# Mutating a minibinder against a CheY-like receiver domain

The target is a Flavobacterium CheY chemotaxis protein or CheY-like receiver (REC) domain.

Target sequence: MKDPKLLFYLDDDRDDLTFFKDAAAQLGHLVTTYTNAPDLMLDLNLAAEKPHAIFLDVHMPLVNGEEILAVLKQSNDWKNIPVVMISGAYPKKLVKQYTDSGADYLMKKRSTMPDLKTAIDEALQSLPMTSV

Starting binder: SLNLLEKYGIFSMSKKDLEILAKTIKVLGKSKDPKDRELADKLRELVMKPGATGKDFAKVIEEVVKLVDMDKLFKKMGVTAEEFSDFYKDLLQ

Structure prediction before any mutation:
Amino acid sequence: MKDPKLLFYLDDDRDDLTFFKDAAAQLGHLVTTYTNAPDLMLDLNLAAEKPHAIFLDVHMPLVNGEEILAVLKQSNDWKNIPVVMISGAYPKKLVKQYTDSGADYLMKKRSTMPDLKTAIDEALQSLPMTSV
Amino acid sequence: SLNLLEKYGIFSMSKKDLEILAKTIKVLGKSKDPKDRELADKLRELVMKPGATGKDFAKVIEEVVKLVDMDKLFKKMGVTAEEFSDFYKDLLQ
Repeated sequence: MKDPKLLFYLDDDRDDLTFFKDAAAQLGHLVTTYTNAPDLMLDLNLAAEKPHAIFLDVHMPLVNGEEILAVLKQSNDWKNIPVVMISGAYPKKLVKQYTDSGADYLMKKRSTMPDLKTAIDEALQSLPMTSV
Repeated sequence: SLNLLEKYGIFSMSKKDLEILAKTIKVLGKSKDPKDRELADKLRELVMKPGATGKDFAKVIEEVVKLVDMDKLFKKMGVTAEEFSDFYKDLLQ
């Protein structure tokens, strides 16, 4: 029996947000979704309940995911919140880039509900349970 | 050499001022009036803009005061005109 998690997910693709939220809900988790980085940053600042993990889409046209990762990892308040990057693909250069920048896990996007649920569960199992 | 967080103006705001800013963005962003949504987007842009100052936010808030139905905004935010005025004054400091 696993503890329910509160997860934040930033992705500018609303279909990906909905798909992830549904998969995580079937696993017993709550997801707050964001289509833009300012809204995520404001919620983190306002003493909203801190998430157990933050999922960041790599490919957002108006926002640099690496910059968001750097801001999160440089904050004394947030650096202990695990960050999972989500991408359709991970060439070796991108793996090194995000690993060196402090990403806690690199998750591939999945196109089916069973594969996505497995991927989320594997990502969460690899993360520290005491963050927040 | 400087802390990355110091580049973003929201890290220097009080929690009270951040709450008013966030409510303003949220209410304007959900408005049916496209001018209101454009103002919300201007404020969002400043949130993640390195080097943005309270005065940059204040300039957009001045547009909000001029262009938006403020009584309706205050009602939807649950914020008094006095609280909003104090927020604006804090931005100018």

All structures and outcomes here are computed rather than measured, with changes in binding reflecting how a structure prediction model scores each variant's interface.

Round 1. The binder mutations p.Arg44Tyr and p.Met48Leu give a predicted loss against the starting design. Arg44, in helix 3, forms a salt bridge with target Asp39, while loop residue Met48 rests on target Ala37, Pro38 and Met41. The variant cannot be placed reliably, possibly because tyrosine lacks the charge for that bridge.

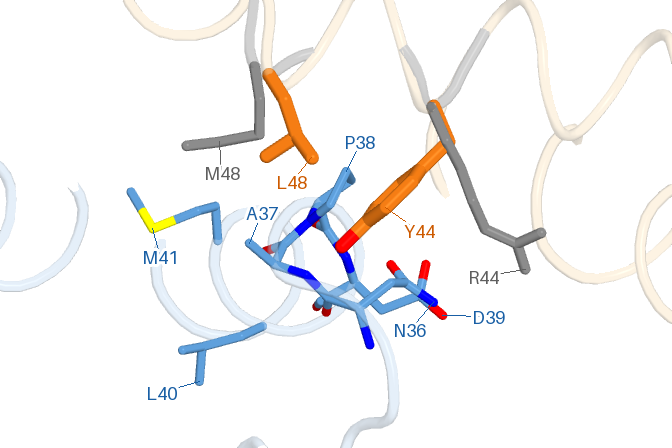
Mutations p.Arg44Tyr and p.Met48Leu overlaid on the earlier pose near target Pro38, Asp39 and Met41, with old side chains gray, new ones orange and target residues blue. Each close-up shows one of several predicted models, with close polar atoms joined by dashes; a bond that most other predictions lack is treated as absent in the text.

Round 2. Combining p.Asn3Met, p.Ala22Met and p.Met48Gln is far inferior by the score. No dependable binding arrangement emerges. Methionine may be too large where Ala22 meets target Leu42, and polar glutamine may suit the nonpolar patch under Met48 poorly.

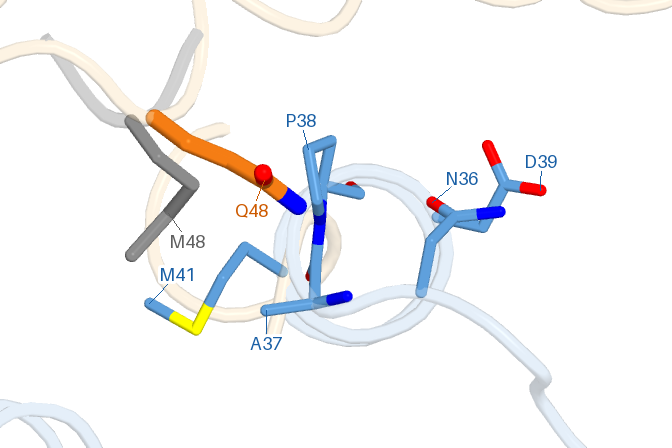
Mutation p.Met48Gln overlaid on the earlier pose beside target Ala37, Pro38 and Met41.

Round 3. Together, p.Tyr8Lys, p.Arg44Val and p.Val47Tyr bring a large predicted loss. They remove the side chains that bond with target Glu67 and Asp39, and put a bulky ring where Val47 fits against target Pro38 and Leu42. The variant's placement is uncertain, and any of these could be responsible.

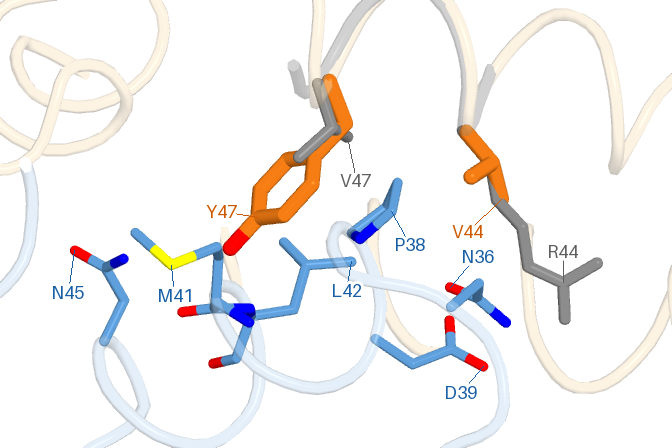
Mutations p.Val47Tyr and p.Arg44Val superimposed on the earlier pose near target Pro38, Asp39 and Leu42.

Round 4. The helix 2 mutation p.Ile25Val is superior by the score and gives the new working design. Isoleucine only grazes target Asp39 and Leu42, whereas the shorter valine settles against Leu42, as does binder Leu21. Although some contacts elsewhere disappear, trimming a carbon may let the helix sit more snugly.

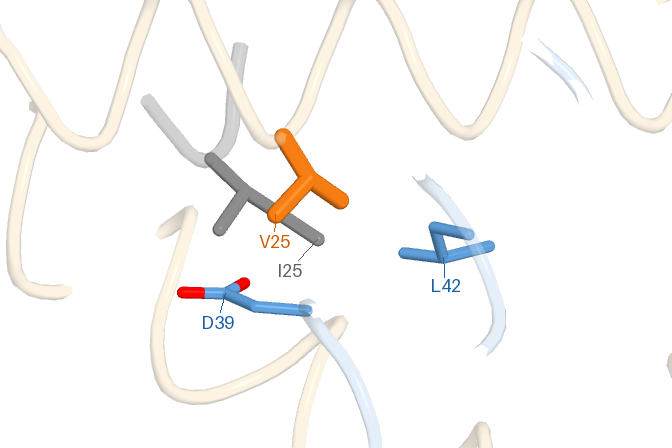
Mutation p.Ile25Val beside target Asp39 and Leu42.

Round 5. A large predicted loss follows p.Leu5Gln, p.Phe11Asp and p.Lys26Trp. In the working design, Leu5 and Phe11 cover target Val71, and Phe11 also meets target Trp78. Polar replacements probably cover this hydrophobic surface badly, though the model offers no trustworthy pose to check.

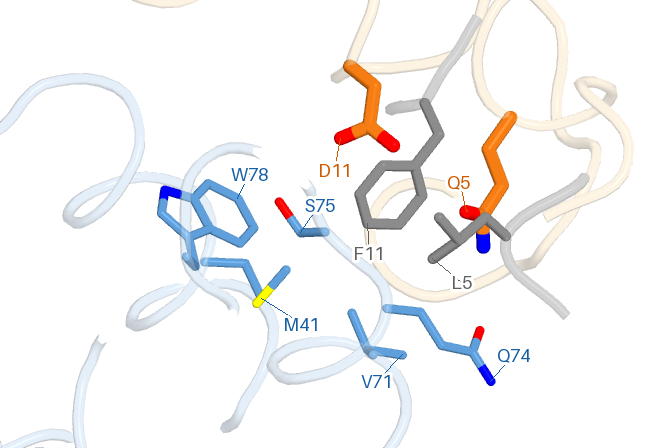
Mutations p.Phe11Asp and p.Leu5Gln near target Val71, Gln74 and Trp78.

Round 6. The set p.Leu2Lys, p.Glu19Ala and p.Met48Leu yields a predicted gain and is carried forward. Leu48 keeps the contacts with target Ala37 and Pro38 and recovers one with Met41, lost in round 4. Lys2 and Ala19 hardly engage the target, so leucine's fit is a plausible explanation, which would shift suspicion in round 1 toward p.Arg44Tyr.

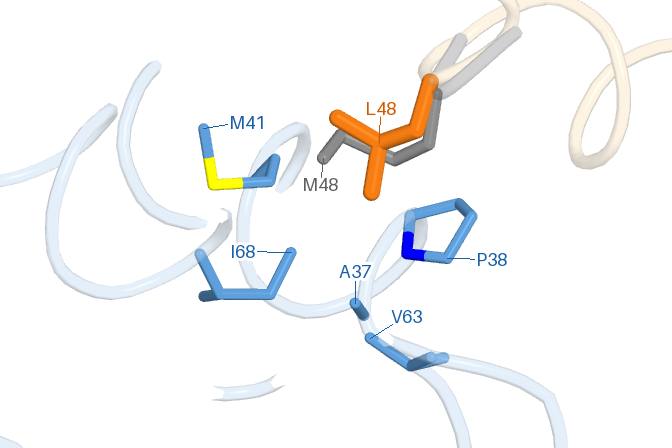
Mutation p.Met48Leu beside target Ala37, Pro38 and Met41.

Round 7. With p.Leu4Phe, p.Lys26Ile and p.Val47Ala, the binder is far inferior by the score. Its position on the target becomes unclear. Isoleucine cannot reproduce the salt bridge from Lys26 to target Asp43, and alanine may leave a gap over target Pro38 and Leu42.

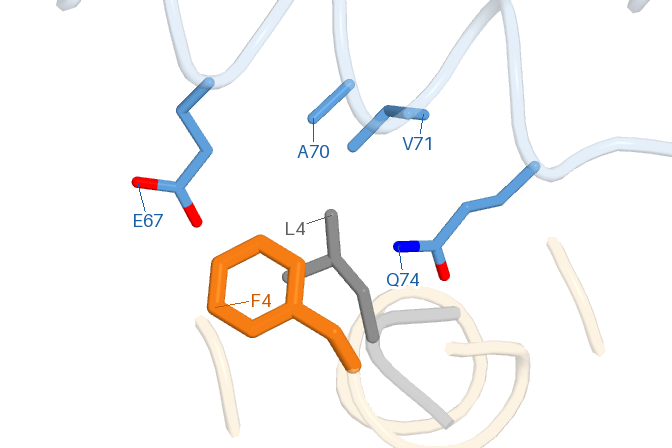
Mutation p.Leu4Phe overlaid on the earlier pose near target Ala70, Val71 and Gln74.

Round 8. Pairing p.Phe11Tyr with p.Arg44Gln produces a large predicted loss. Neutral glutamine gives up the charge pairing with target Asp39, while tyrosine adds a hydroxyl to a ring that lies against target Val71 and Trp78. Either might explain why no reliable complex is predicted.

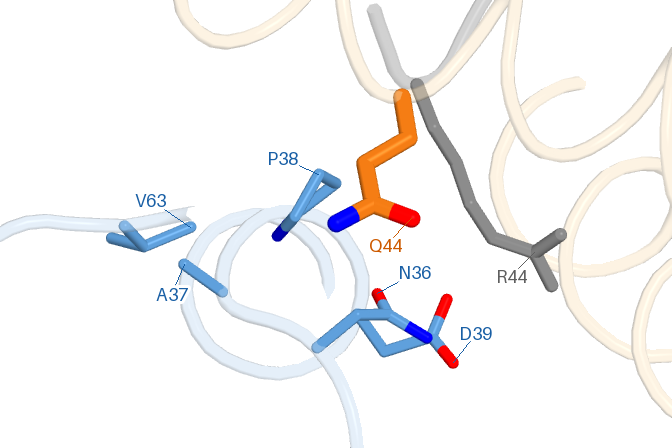
Mutation p.Arg44Gln near target Pro38 and Asp39.

Round 9. Introducing p.Leu4Phe, p.Leu5Met and p.Ala19Ile leaves the score about level, so the working design stays. Phe4 and Met5 touch the same target residues as the leucines, and Ile19 leans more fully on target Leu46. These sites seem tolerant of hydrophobic swaps, suggesting that round 7 suffers from its other mutations.

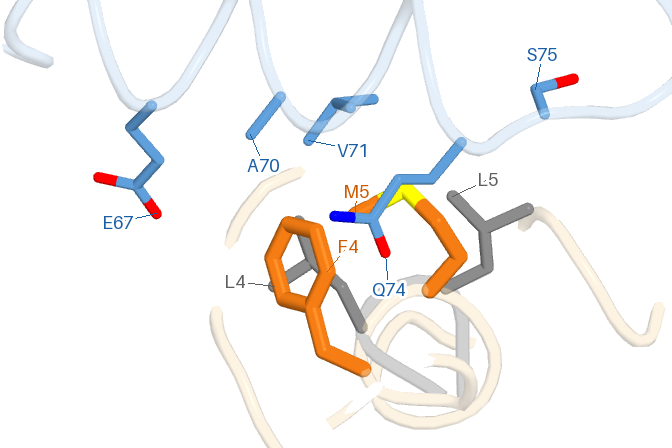
Mutations p.Leu4Phe and p.Leu5Met beside target Ala70, Val71 and Gln74.

Round 10. The variant carrying p.Lys15Arg, p.Lys26Asn and p.Leu48Tyr is far inferior by the score. It alters the lysines that pair with target Asp77 and Asp43, and tyrosine may crowd the site at target Ala37, Pro38 and Met41. The model cannot dock it with confidence.

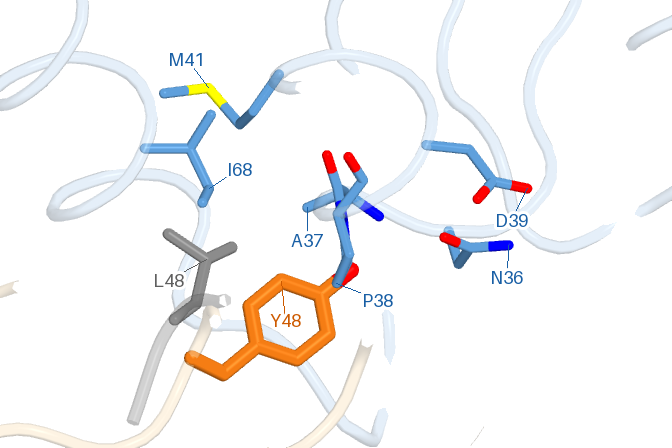
Mutation p.Leu48Tyr superimposed on the earlier pose near target Ala37, Pro38 and Met41.

Round 11. A predicted gain follows p.Ala22Gly and p.Lys89Asn, and both join the working design. Gly22 touches target Leu42 and Leu46 less than alanine does, but binder Leu18 now reaches Leu42, and binder Lys15 gains a backbone hydrogen bond with target Asn45. Losing the methyl group may let helix 2 settle closer. Asn89, in helix 6, makes no lasting target contact.

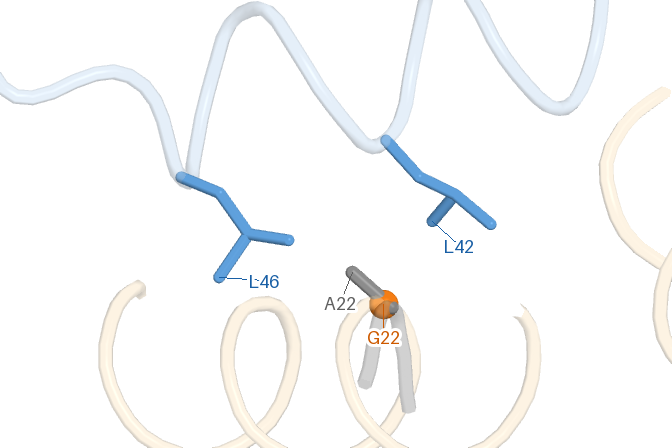
Mutation p.Ala22Gly beside target Leu42 and Leu46.

Round 12. Applying p.Lys15Arg, p.Arg44Asp and p.Leu48Thr causes a large predicted loss. The pose is unresolved, but aspartate would be expected to repel target Asp39, and threonine offers less nonpolar surface than leucine to the patch around target Met41.

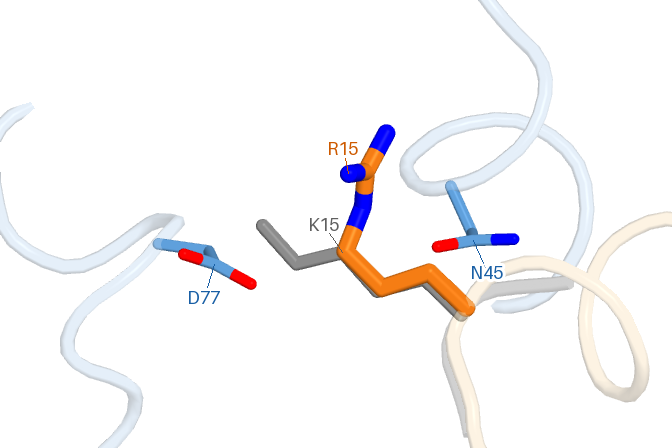
Mutation p.Lys15Arg overlaid on the earlier pose near target Asn45 and Asp77.

Round 13. Restoring starting residues through p.Ala19Glu, p.Gly22Ala and p.Leu48Met is inferior by the score. Glu19 and Ala22 press more closely on target Leu46, yet the contacts gained in round 11 vanish and Met48 misses target Met41. More contact at one position can apparently cost its neighbours their fit.

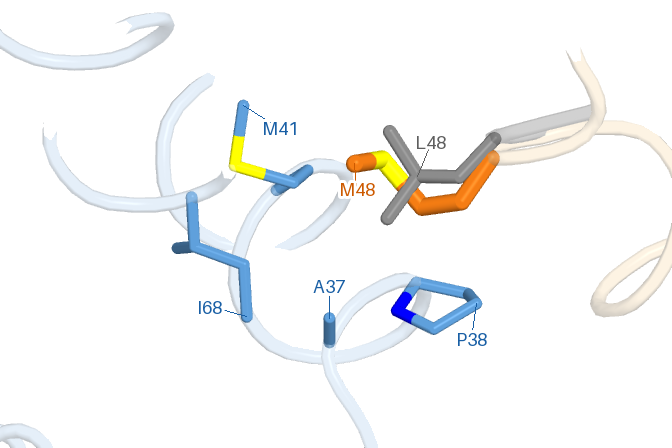
Mutation p.Leu48Met beside target Ala37, Pro38 and Met41.

Round 14. The mutations p.Leu4Asn, p.Leu18Ile and p.Leu21Met lead to a large predicted loss. Asn4 retains a backbone hydrogen bond with target Gln74 but loses the packing against Ala70, Val71 and Gln74. Binder Ile18 and Met21 both loosen their hold on target Leu42. New contacts from binder Leu5 and Ile10 seem unable to replace this hydrophobic coverage.

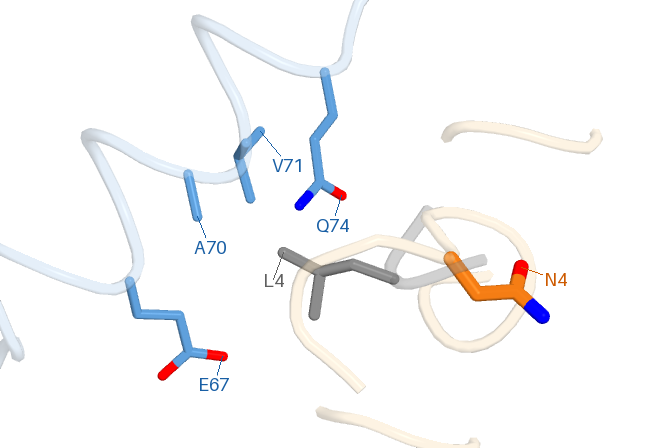
Mutation p.Leu4Asn near target Ala70, Val71 and Gln74.

Round 15. Taken together, p.Leu21Met, p.Lys23Thr and p.Leu48Ile are inferior by the score. Met21 only brushes target Leu42, Thr23 eases off target Leu46, and Ile48 keeps target Pro38 but loses Ala37 and Met41. Isoleucine is leucine's size but branches nearer the backbone, so shape appears to matter here.

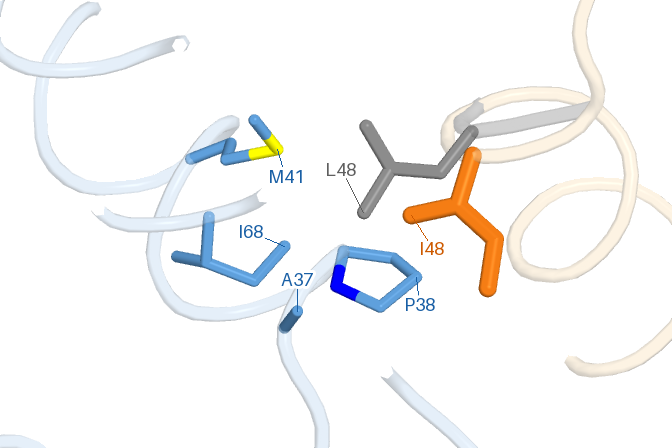
Mutation p.Leu48Ile beside target Ala37, Pro38 and Met41.

Round 16. The result of p.Lys15Asn, p.Gly22Val and p.Arg44Leu is a large predicted loss. Target Asp77 and Asp39 lose their positive partners, and valine adds bulk where helix 2 approaches target Leu42. Each could contribute to the lack of a credible pose.

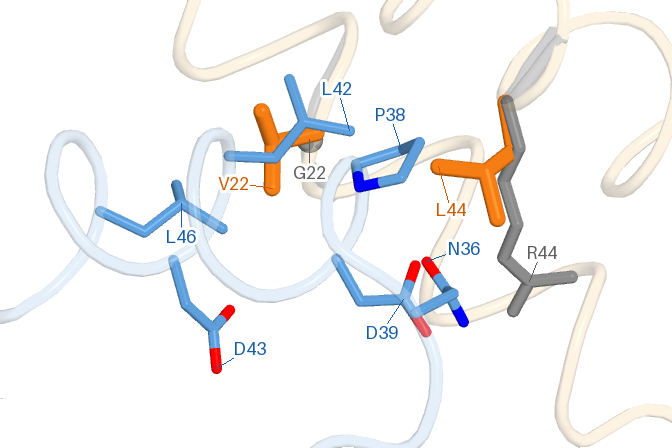
Mutations p.Arg44Leu and p.Gly22Val overlaid on the earlier pose near target Asp39, Leu42 and Leu46.

Round 17. A binder with p.Lys7Met, p.Lys15Arg and p.Arg44Asn is far inferior by the score. Its placement is again doubtful. Losing the bridge to target Asp39 is a likely cause, although arginine at binder position 15, despite keeping the charge, may not match lysine's fit at target Asn45 and Asp77.

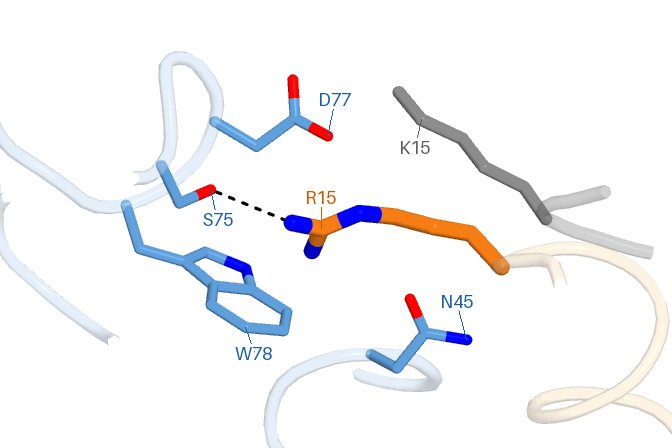
Mutation p.Lys15Arg near target Asn45 and Asp77.

Round 18. With p.Lys7Gly and p.Gly9Phe, the score is essentially unchanged, and neither is kept. Lys7 only skims target Glu67, and neither new residue holds a target contact, which fits the neutral result.

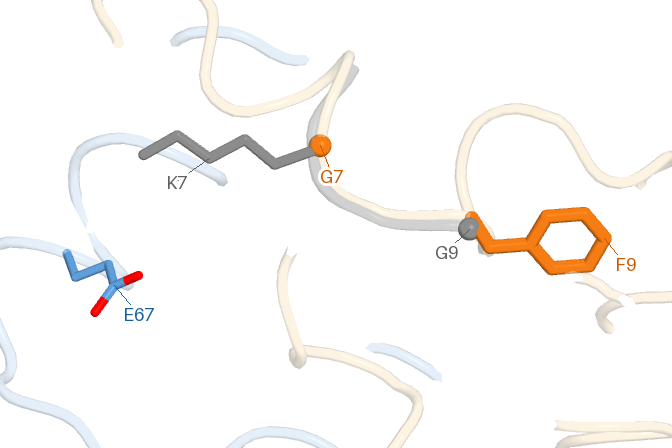
Mutations p.Lys7Gly and p.Gly9Phe with target Glu67.

Round 19. Combining p.Gly9Phe, p.Lys66Ala and p.Asp90Asn gives a predicted gain, and all enter the working design. They sit in a loop, helix 4 and helix 6, respectively, and none consistently touches the target. Binder Leu18 even loses target Leu42, so the contacts do not explain the gain.

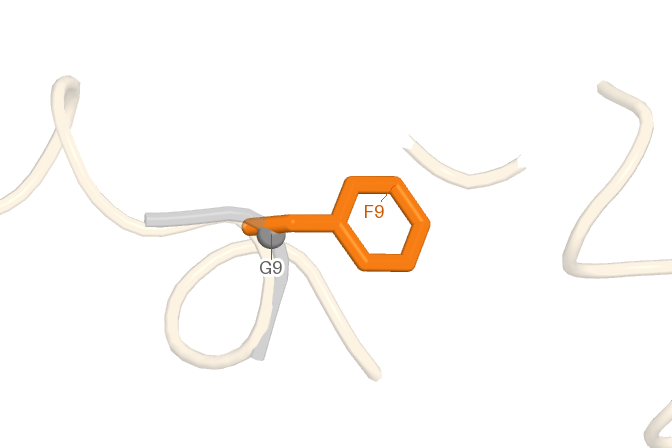
Mutation p.Gly9Phe, with no target residue near enough to draw.

The round 19 design is the best overall, far superior to the start by the score. It carries p.Leu2Lys, p.Gly9Phe, p.Glu19Ala, p.Ala22Gly, p.Ile25Val, p.Met48Leu, p.Lys66Ala, p.Lys89Asn and p.Asp90Asn.

Final binder: SKNLLEKYFIFSMSKKDLAILGKTVKVLGKSKDPKDRELADKLRELVLKPGATGKDFAKVIEEVVALVDMDKLFKKMGVTAEEFSDFYNNLLQ

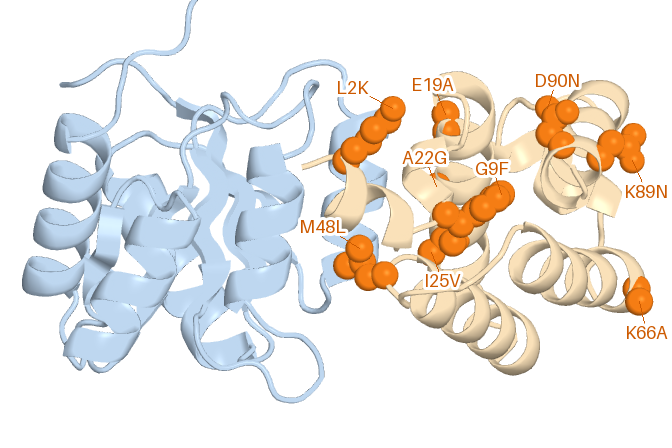
The final complex, with the target pale blue, the binder pale orange and side chains that differ from the start as orange spheres.

The predictions favor well-fitted hydrophobic side chains across this target's helices. Binder Leu4, Leu5 and Phe11 cover the surface around target Val71, with phenylalanine at 4 and methionine at 5 tolerated. Binder Leu21, Val25 and Val47 gather around target Leu42, and leucine looks the best tested match at position 48 for target Ala37, Pro38 and Met41. Small residues seem preferable where helix 2 comes close, with glycine at 22 and valine at 25.

They also favor positive partners for the target's aspartates: binder Arg44 for Asp39, Lys26 for Asp43 and Lys15 for Asp77. Binder Tyr8 adds a hydrogen bond to target Glu67. The scores argue against replacing these partners, making the hydrophobic contacts polar, or adding bulk at binder positions 22, 47 and 48. Only p.Ile25Val is tested alone, so the other preferences are inferences from mutations made together.